Mutating a minibinder against a ModE family transcriptional regulator

The target is a ModE family transcriptional regulator from Arcobacteraceae, possibly a single domain of it.

Target sequence: MENKYNIGGQIWVQKDGGNFMGPGRINLLEKLIENNNLKVAAKKANIEYEVALKNIVSINKIANEPLAIKDSSNEQLYTITSYGKKIIQTYKELKKEHEQFLEQINIKFEKKLLDSK

Starting minibinder: GRITIRVPRGPAGEALVEIDVSNDEESEVKLSDAELDAIAKRVQRIANRTPEDLGIDADVALMPDFTVTIPIGRRDVPKLDELLRRIRRAVRPL

In silico complex, binder last:
């Protein structure tokens, strides 16, 4: 029996009416953990370096603590802080919960269509 | 291919710009997933640059269904019309 319907969605976290964290910034941060050179991470995330840099600056400004700290001797190197790793993990856990909820809603949607017959 | 832009609004006064890259149903030639992905990645780069040029703090994502999303917080909603005008112009030749 094929499932012909798929209910979609995504989550993003906003603070004070502005964007803080969503799928794009999480992907950039994950690439930065894999390789602490922001230019390399930006390329892997398909983001221009200057845009990636402004994303990092914005995230650090919005957060209660910095998520990524620039190296004093090499301006392209960043270390993700323990607070940054916690934010990333928390977002991914909530994203997984959201995906599970969407799966449940999709089953309800299909069931309601069948029951109305 | 076809590029379609939707802008659903949220209950907190936010907006979500959704840029879908898909096959043109009227075309006899269908693009492969790889070809759609390539176009979507070009859209992603435009979507990252354009909000930055307007001073909009955006979290731009490319989704598996070839949709590029730009969540717009309520603070930046006043810039939405100009953002959309620039995005429509930039994606038109794709």
């Amino acid at each position: 029996m094929e499932n012909k319907y798929n209910i979609g969605g995504q989550i993003w976290v906003q603070k004070d009416g502005g964007n803080f964290m969503g799928p794009g910034r999480i992907n950039l941060l994950e690439k930065l953990i894999e390789n602490n050179n922001l230019k390399v991470a930006a390329k892997k995330a398909n983001i221009e370096y200057e845009v990636a840099l402004k994303n990092i600056v914005s995230i650090n400004k919005i957060a209660n603590e910095p998520l990524a700290i620039k190296d004093s001797s090499n301006e392209q190197l960043y270390t993700i802080t323990s607070y940054g790793k916690k934010i990333i993990q928390t977002y991914k856990e909530l994203k997984k919960e959201h995906e599970q909820f969407l799966e449940q809603i999709n089953i309800k949607f299909e069931k309601k269509l069948l029951d109305s017959k | 291919g076809r590029i379609t832009i939707r802008v659903p609004r949220g209950p907190a006064g936010e907006a979500l710009v959704e840029i879908d890259v898909s096959n043109d149903e009227e075309s006899e030639v269908k693009l492969s997933d790889a070809e759609l992905d390539a176009i979507a990645k070009r859209v992603q780069r435009i979507a990252n640059r354009t909000p930055e040029d307007l001073g909009i703090d955006a979290d731009v994502a490319l989704m598996p269904d070839f949709t590029v999303t730009i969540p717009i917080g309520r603070r930046d909603v006043p810039k939405l019309d100009e953002l959309l005008r620039r995005i429509r112009r930039a994606v038109r030749p794709l």

Every structure here is predicted, and every verdict on binding is computed from those structures rather than measured.

Round 1. Q: How does D57N, in a binder loop, change affinity for the target? A: The prediction leaves it about unchanged. D57 forms a salt bridge with target R25 and hydrogen-bonds to target S58. The neutral asparagine gives these up, but hydrogen-bonds to R25 and engages target N19 more closely. The trade seems even, and we keep the starting design as the parent sequence.

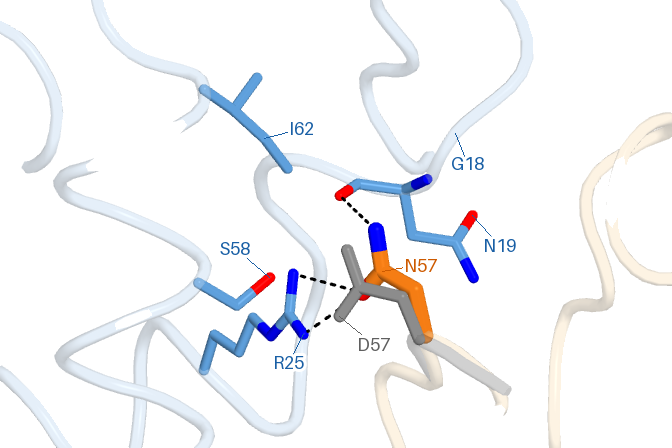
D57N near target N19, R25 and S58, with the old side chain gray, the new one orange and target residues blue. The close-ups each come from a single predicted structure, whose polar contacts are dashed; the text counts only contacts that most of the models share.

Round 2. Q: Suppose we introduce T69Q, in the binder's fourth strand. What happens to binding? A: Predicted binding increases. Threonine only grazes target Q10, whereas the longer glutamine lies against target W12. Binder D59 also gains contact with W12, although binder E52 loses its salt bridge to target K54. Better coverage of the tryptophan may explain the gain. T69Q joins the parent sequence.

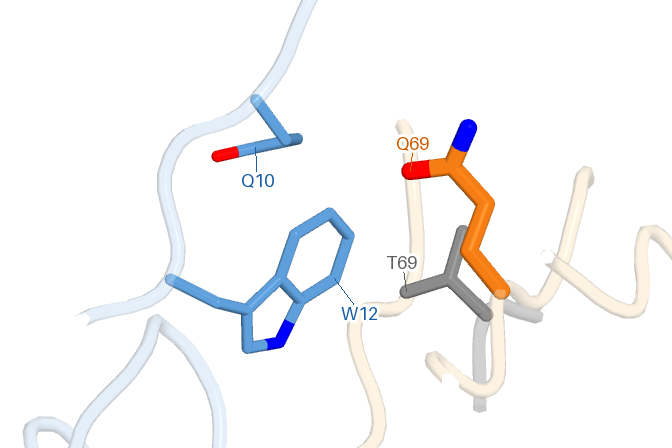
T69Q beside target Q10 and W12.

Round 3. Q: The R45H+A61F variant and the parent sequence bind about equally. True or false? A: False; the variant is predicted to bind far worse. In the parent, R45 in the binder's first helix hydrogen-bonds to target N46, and A61 in its third strand nestles against target W12 and P23. Histidine may be too short, or phenylalanine too bulky, but the variant has no reliable pose to examine. We keep neither.

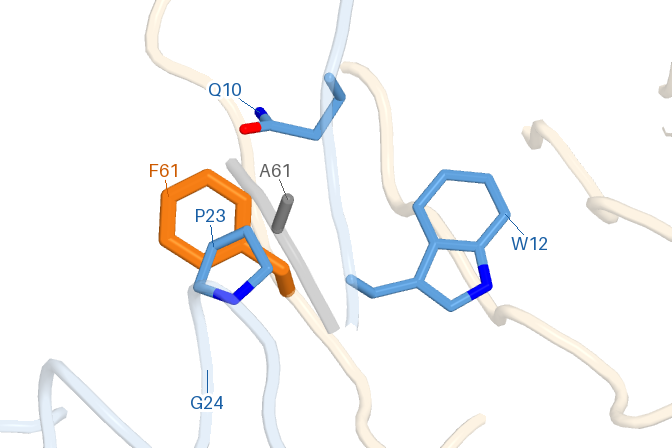
A61F with target Q10, W12, P23 and G24.

Round 4. Q: After N48I+V60L, how well does this binder bind? A: Far less well than before, by prediction. Binder N48, in the first helix, rests on target I47, while binder V60, in the third strand, shares a main-chain hydrogen bond with target G24. Both replacements are hydrophobic and might disturb a close fit, but the model cannot place the variant with confidence, so the cause stays open. Both are dropped.

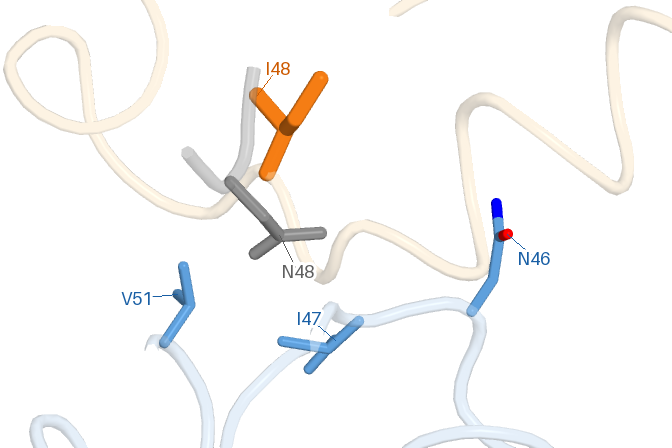
N48I overlaid on the parent's pose, near target N46, I47 and V51.

Round 5. Q: What does E52Y, in the binder's first helix, do to affinity? A: It raises the predicted affinity. Glutamate touches only target K54, while tyrosine spreads across target E50, V51 and K54. A broad ring can cover the valine and the nonpolar stems of its charged neighbours, and the swap removes a negative charge near E50. Binder R49 also gains a salt bridge to E50. We carry E52Y forward.

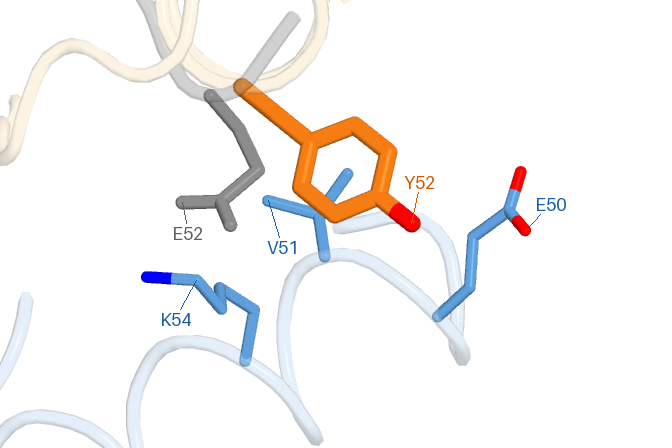
E52Y with target E50, V51 and K54.

Round 6. Q: Now we introduce G55D, in the loop after the binder's first helix. What happens to binding? A: Predicted binding falls sharply. G55 makes no lasting contact with the target, and the variant has no dependable pose, so contacts cannot explain this. Glycine may permit a turn, or leave room, that aspartate does not. The glycine stays.

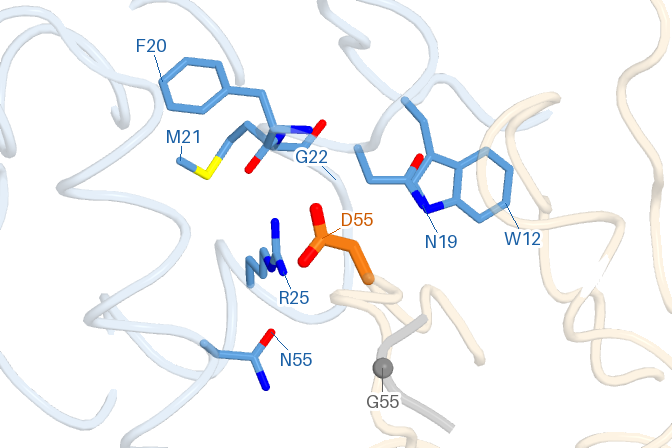
G55D overlaid on the parent's pose, near target N19, M21, G22, R25 and N55.

Round 7. Q: D57R+R75Q binds about as well as the parent sequence. True or false? A: False; it is modelled as far weaker. Arginine at binder position 57 loses the salt bridge to target R25, whose charge it now shares, and reaches instead to the backbone of target K15 and D16. In the binder's second helix, Q75 still touches target G17 but loses the hydrogen bonds R75 makes to D16 and G17. Either change could contribute, and neither is kept.

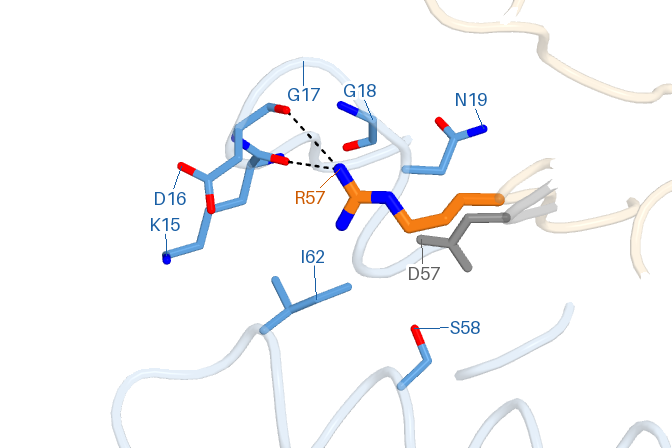
D57R among target K15, D16, G18, N19 and I62.

Round 8. Q: With R49Q+R75K in place, how well does the binder bind? A: Less well, according to the prediction. R49, in the binder's first helix, forms salt bridges with target E48 and E50, which neutral glutamine cannot replace. Binder K75 lies against target G17 and G18 without the arginine's hydrogen bonds. Binder R45 picks up a salt bridge to E48, apparently too little to compensate. The parent sequence stands.

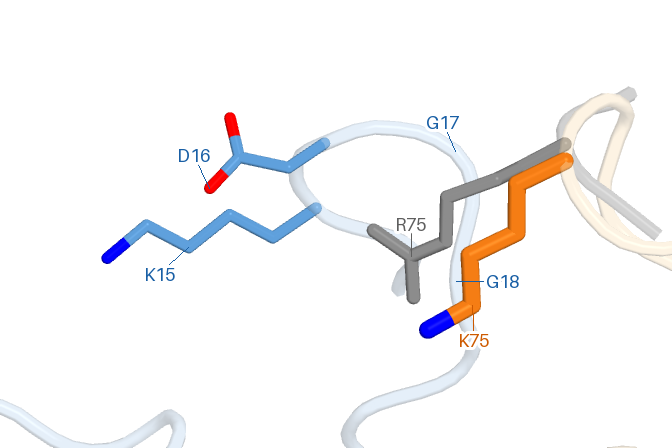
R75K beside target D16, G17 and G18.

Round 9. Q: How does A12G+P71F change affinity for the target? A: It is predicted to raise it. Binder position 12, in a loop, has no persistent target contact before or after. In the fourth strand, P71 touches target W12 and N19, and phenylalanine extends that contact to target Q14. Binder E14 and R74 also gain hydrogen bonds to Q14, while the main-chain bond to N19 shifts from binder positions 57 and 71 to A58. The larger ring is a plausible cause, though it is not tested alone. Both mutations enter the parent sequence.

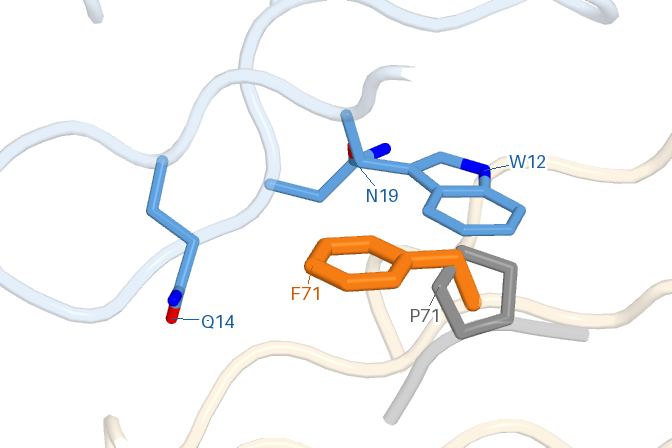
P71F with target W12, Q14 and N19.

Round 10. Q: Say we introduce R49L+D57K. What happens to binding? A: Computed binding drops steeply. Leucine at binder position 49 forfeits the salt bridges to target E48 and E50 and merely brushes target V51. Lysine at binder position 57 loses the salt bridge to target R25 and makes only glancing contacts. Each removes a complementary charge, so we cannot divide the blame. Both are discarded.

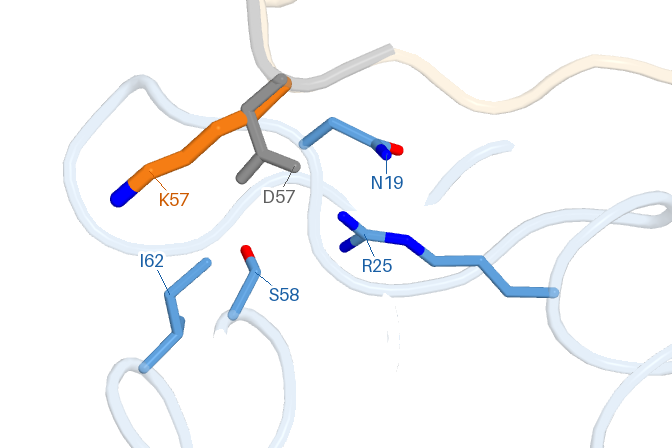
D57K near target N19, R25, S58 and I62.

Round 11. Q: E18I+D57N and the parent sequence bind about equally. True or false? A: False; the variant is predicted to bind better. Binder N57 trades the salt bridge to target R25 for hydrogen bonds to R25 and to both the side chain and backbone of target N19. Position 18, in the binder's second strand, stays clear of the target. Elsewhere, binder Q69 loses contact with target W12, and the hydrogen bonds to target Q14 disappear. Since D57N alone made little difference in round 1, the gain may reflect the changed parent, an indirect effect of isoleucine, or both. We keep the pair.

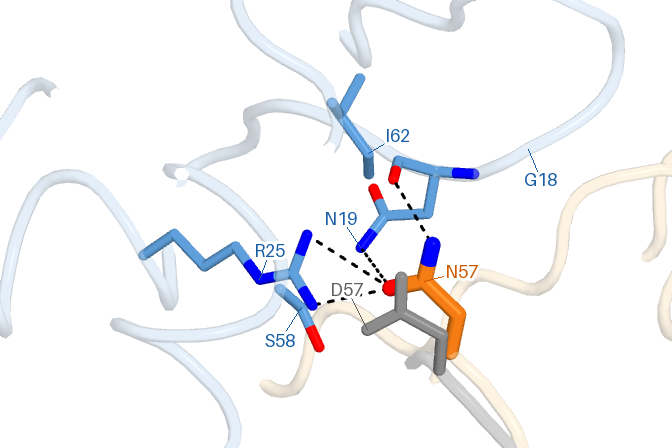
D57N with target G18, N19, R25 and S58.

Round 12. Q: After K41Y, in the binder's first helix, how well does it bind? A: About as well as before, in the prediction. Position 41 hydrogen-bonds to target N46 through its backbone, which either residue can do. Tyrosine adds contact with N46, while binder N57 loses its bond to the side chain of target N19. With no clear net gain, lysine stays.

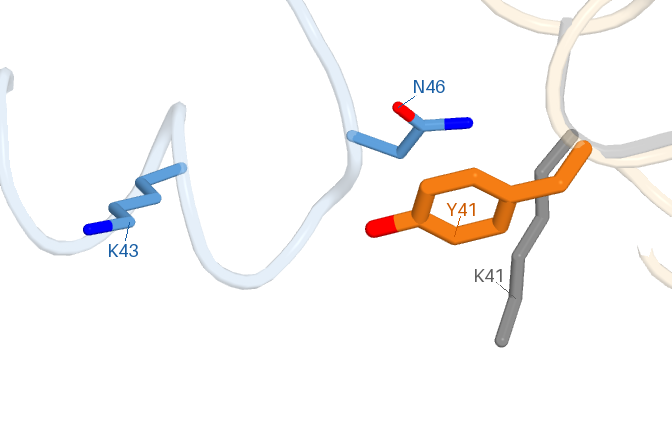
K41Y near target K43 and N46.

Round 13. Q: What is the effect of N57Y+V60A on affinity? A: The predicted affinity is much lower. Tyrosine at binder position 57 abandons the hydrogen bonds to target N19 and R25 and leans on target K54 and S58. Binder position 60 only skims target G24 as either valine or alanine. The lost polar contacts are the more visible explanation, though alanine could also loosen the binder's strand. Neither is retained.

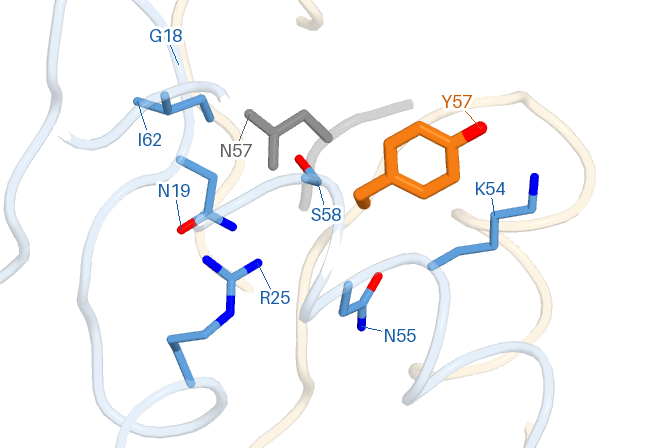
N57Y among target N19, R25, K54 and S58.

Round 14. Q: We introduce R75Y, in the binder's second helix. What happens to binding? A: Predicted binding stays put. Tyrosine loses the hydrogen bonds to the backbone of target D16 and G17 but still lies against both residues. Covering this loop may be enough, which hints that the partner mutations mattered more in rounds 7 and 8. The parent sequence keeps R75.

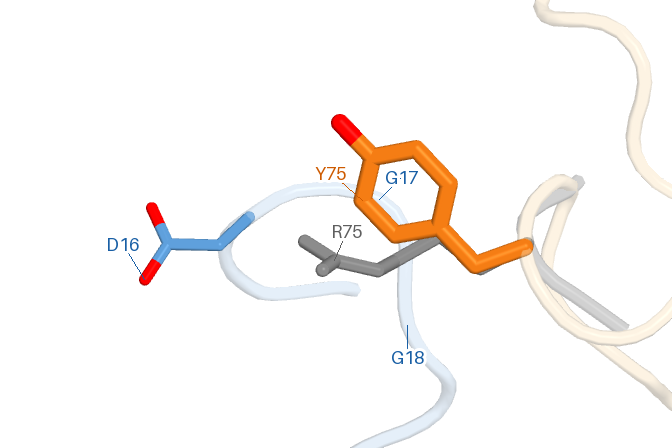
R75Y beside target D16, G17 and G18.

Round 15. Q: D59F, in the binder's third strand, binds about like the parent sequence. True or false? A: False; it is expected to bind far worse. D59 hydrogen-bonds to the backbone of target G22, G24 and R25, where a helix begins. Free amide groups at the start of a helix suit a carboxylate well. Phenylalanine touches more of the target, including F20, M21 and P23, but cannot accept those bonds, and the extra contact seems a poor substitute. D59 stays.

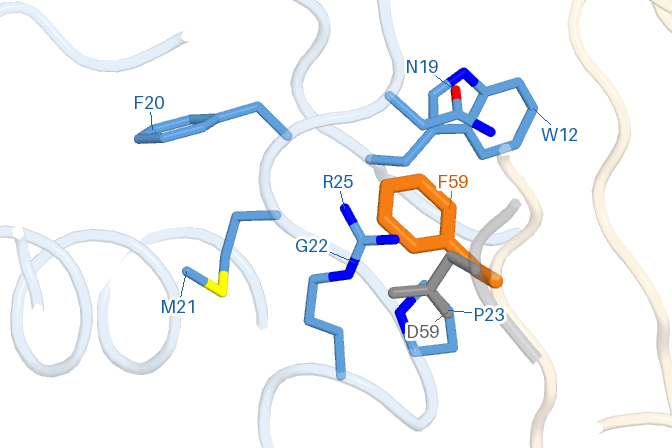
D59F with target W12, F20, M21, G22, P23 and R25.

Round 16. Q: After Q44R+R74F, how well does this binder bind? A: Less well than before, as modelled. Q44, in the binder's first helix, hydrogen-bonds to the backbone of target A45 and the side chain of target N46. Arginine bonds only to their backbones, and binder K41 and R45 lose their hold on N46 too. In the second helix, binder F74 keeps the main-chain bond to target G17 and adds one to target Q14, but no longer rests against G17. The looser grip on N46 is a likely cause, though not isolated. Both are set aside.

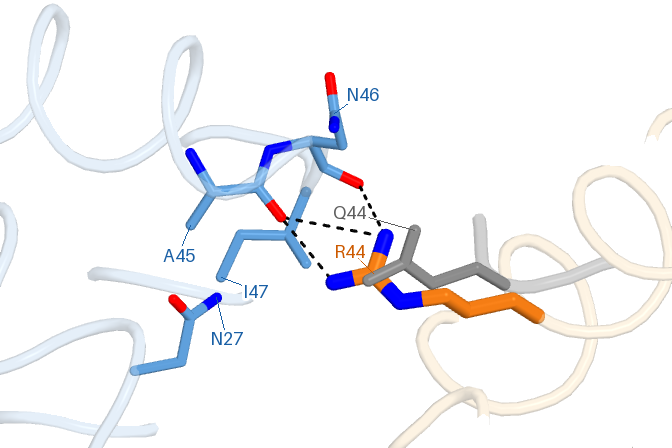
Q44R near target A45, N46 and I47.

Round 17. Q: How does Y52M+N57Y change affinity for the target? A: It lowers the predicted affinity greatly. Binder M52 covers target E50, V51 and K54, as tyrosine does. Binder Y57 again loses the hydrogen bonds to target N19 and R25, and rests only on target S58. N57Y is shared with round 13, making it the stronger suspect. We keep neither mutation.

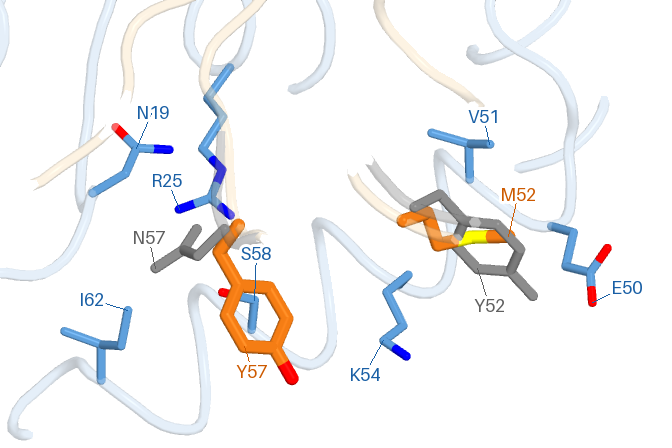
Y52M+N57Y with target N19, R25, E50, V51, K54 and S58.

Round 18. Q: Suppose we introduce N57H. What happens to binding? A: Predicted binding decreases. Histidine in this binder loop hydrogen-bonds to target S58 but loses the bonds to target N19 and R25. Polarity alone seems insufficient, and the site appears to need the compact shape of asparagine or aspartate. N57 stays.

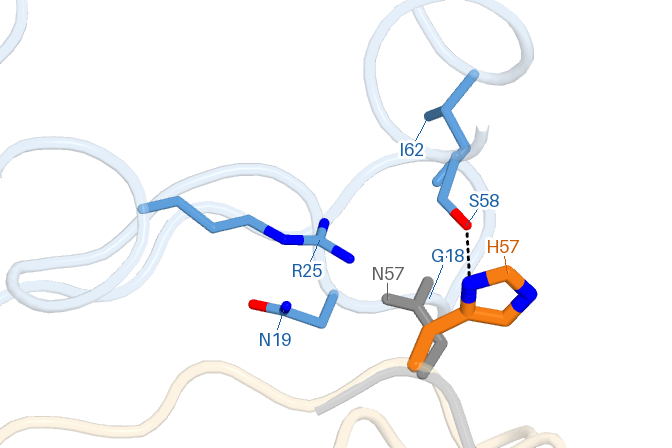
N57H near target N19, R25 and S58.

Round 19. Q: Y52H+M63F and the parent sequence bind about equally. True or false? A: True; they are predicted to bind about equally. Binder H52 preserves the contacts with target E50, V51 and K54. In the binder's third strand, M63 scarcely reaches target Q10, whereas phenylalanine lies against Q10 and target P23. Both changes may be tolerated, or their effects may cancel. The parent sequence is unchanged.

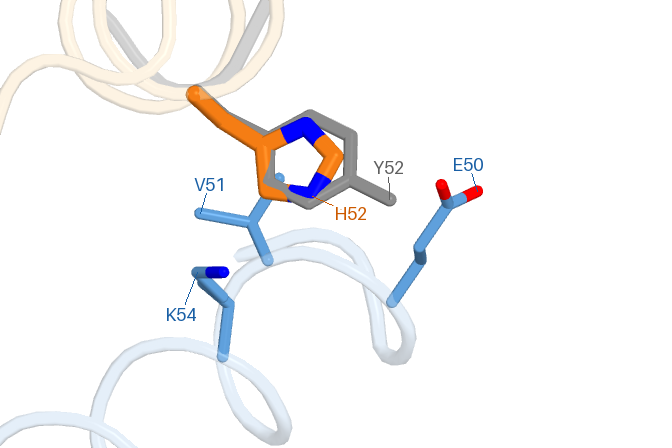
Y52H with target E50, V51 and K54.

The best design overall is the one from round 11, carrying A12G+E18I+E52Y+D57N+T69Q+P71F. It is predicted to bind far better than the starting design, with a confidently modelled interface.

Final sequence: GRITIRVPRGPGGEALVIIDVSNDEESEVKLSDAELDAIAKRVQRIANRTPYDLGINADVALMPDFTVQIFIGRRDVPKLDELLRRIRRAVRPL

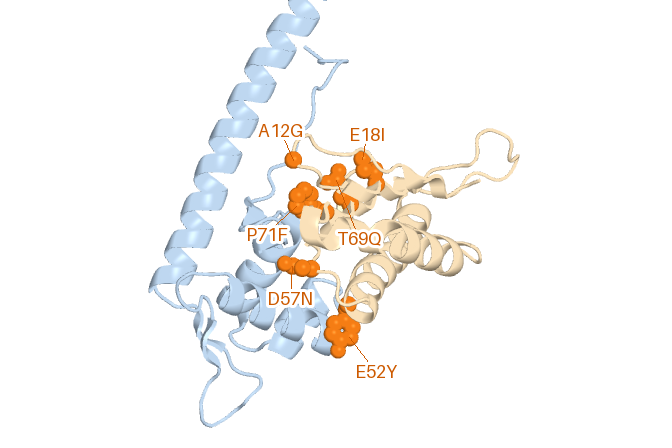
The whole final complex, with the target pale blue, the binder pale orange and side chains that differ from the start as orange spheres.

So what does this target want from a binder? The predictions favor small, precisely placed polar side chains around the start of the target helix bearing G24 and R25. Aspartate at binder position 59 accepts backbone hydrogen bonds there, and asparagine at 57 links target N19 and R25, with aspartate a workable alternative.

On either side, they favor broad contact. Tyrosine at binder position 52 covers target E50, V51 and K54, and histidine may serve too. Phenylalanine at 71, adopted together with A12G, covers target W12, Q14 and N19, while binder L16 also touches W12. Glutamine at 69 helps when introduced, though its contact with W12 does not persist. The preferred designs also keep a positive R49 facing target E48 and E50, polar Q44 and R45 around target N46, and R74 and R75 along the target loop at D16 and G17. Binder positions 41 and 75 both tolerate tyrosine.

The predictions argue against bulky or positive residues at binder position 57, phenylalanine at 59 and aspartate in place of G55. Removing the charge at 49, or altering N48, V60 or A61, looks risky, though those changes are tested only in pairs. In these models, touching more of the target does not make up for losing well-placed hydrogen bonds at positions 57 and 59.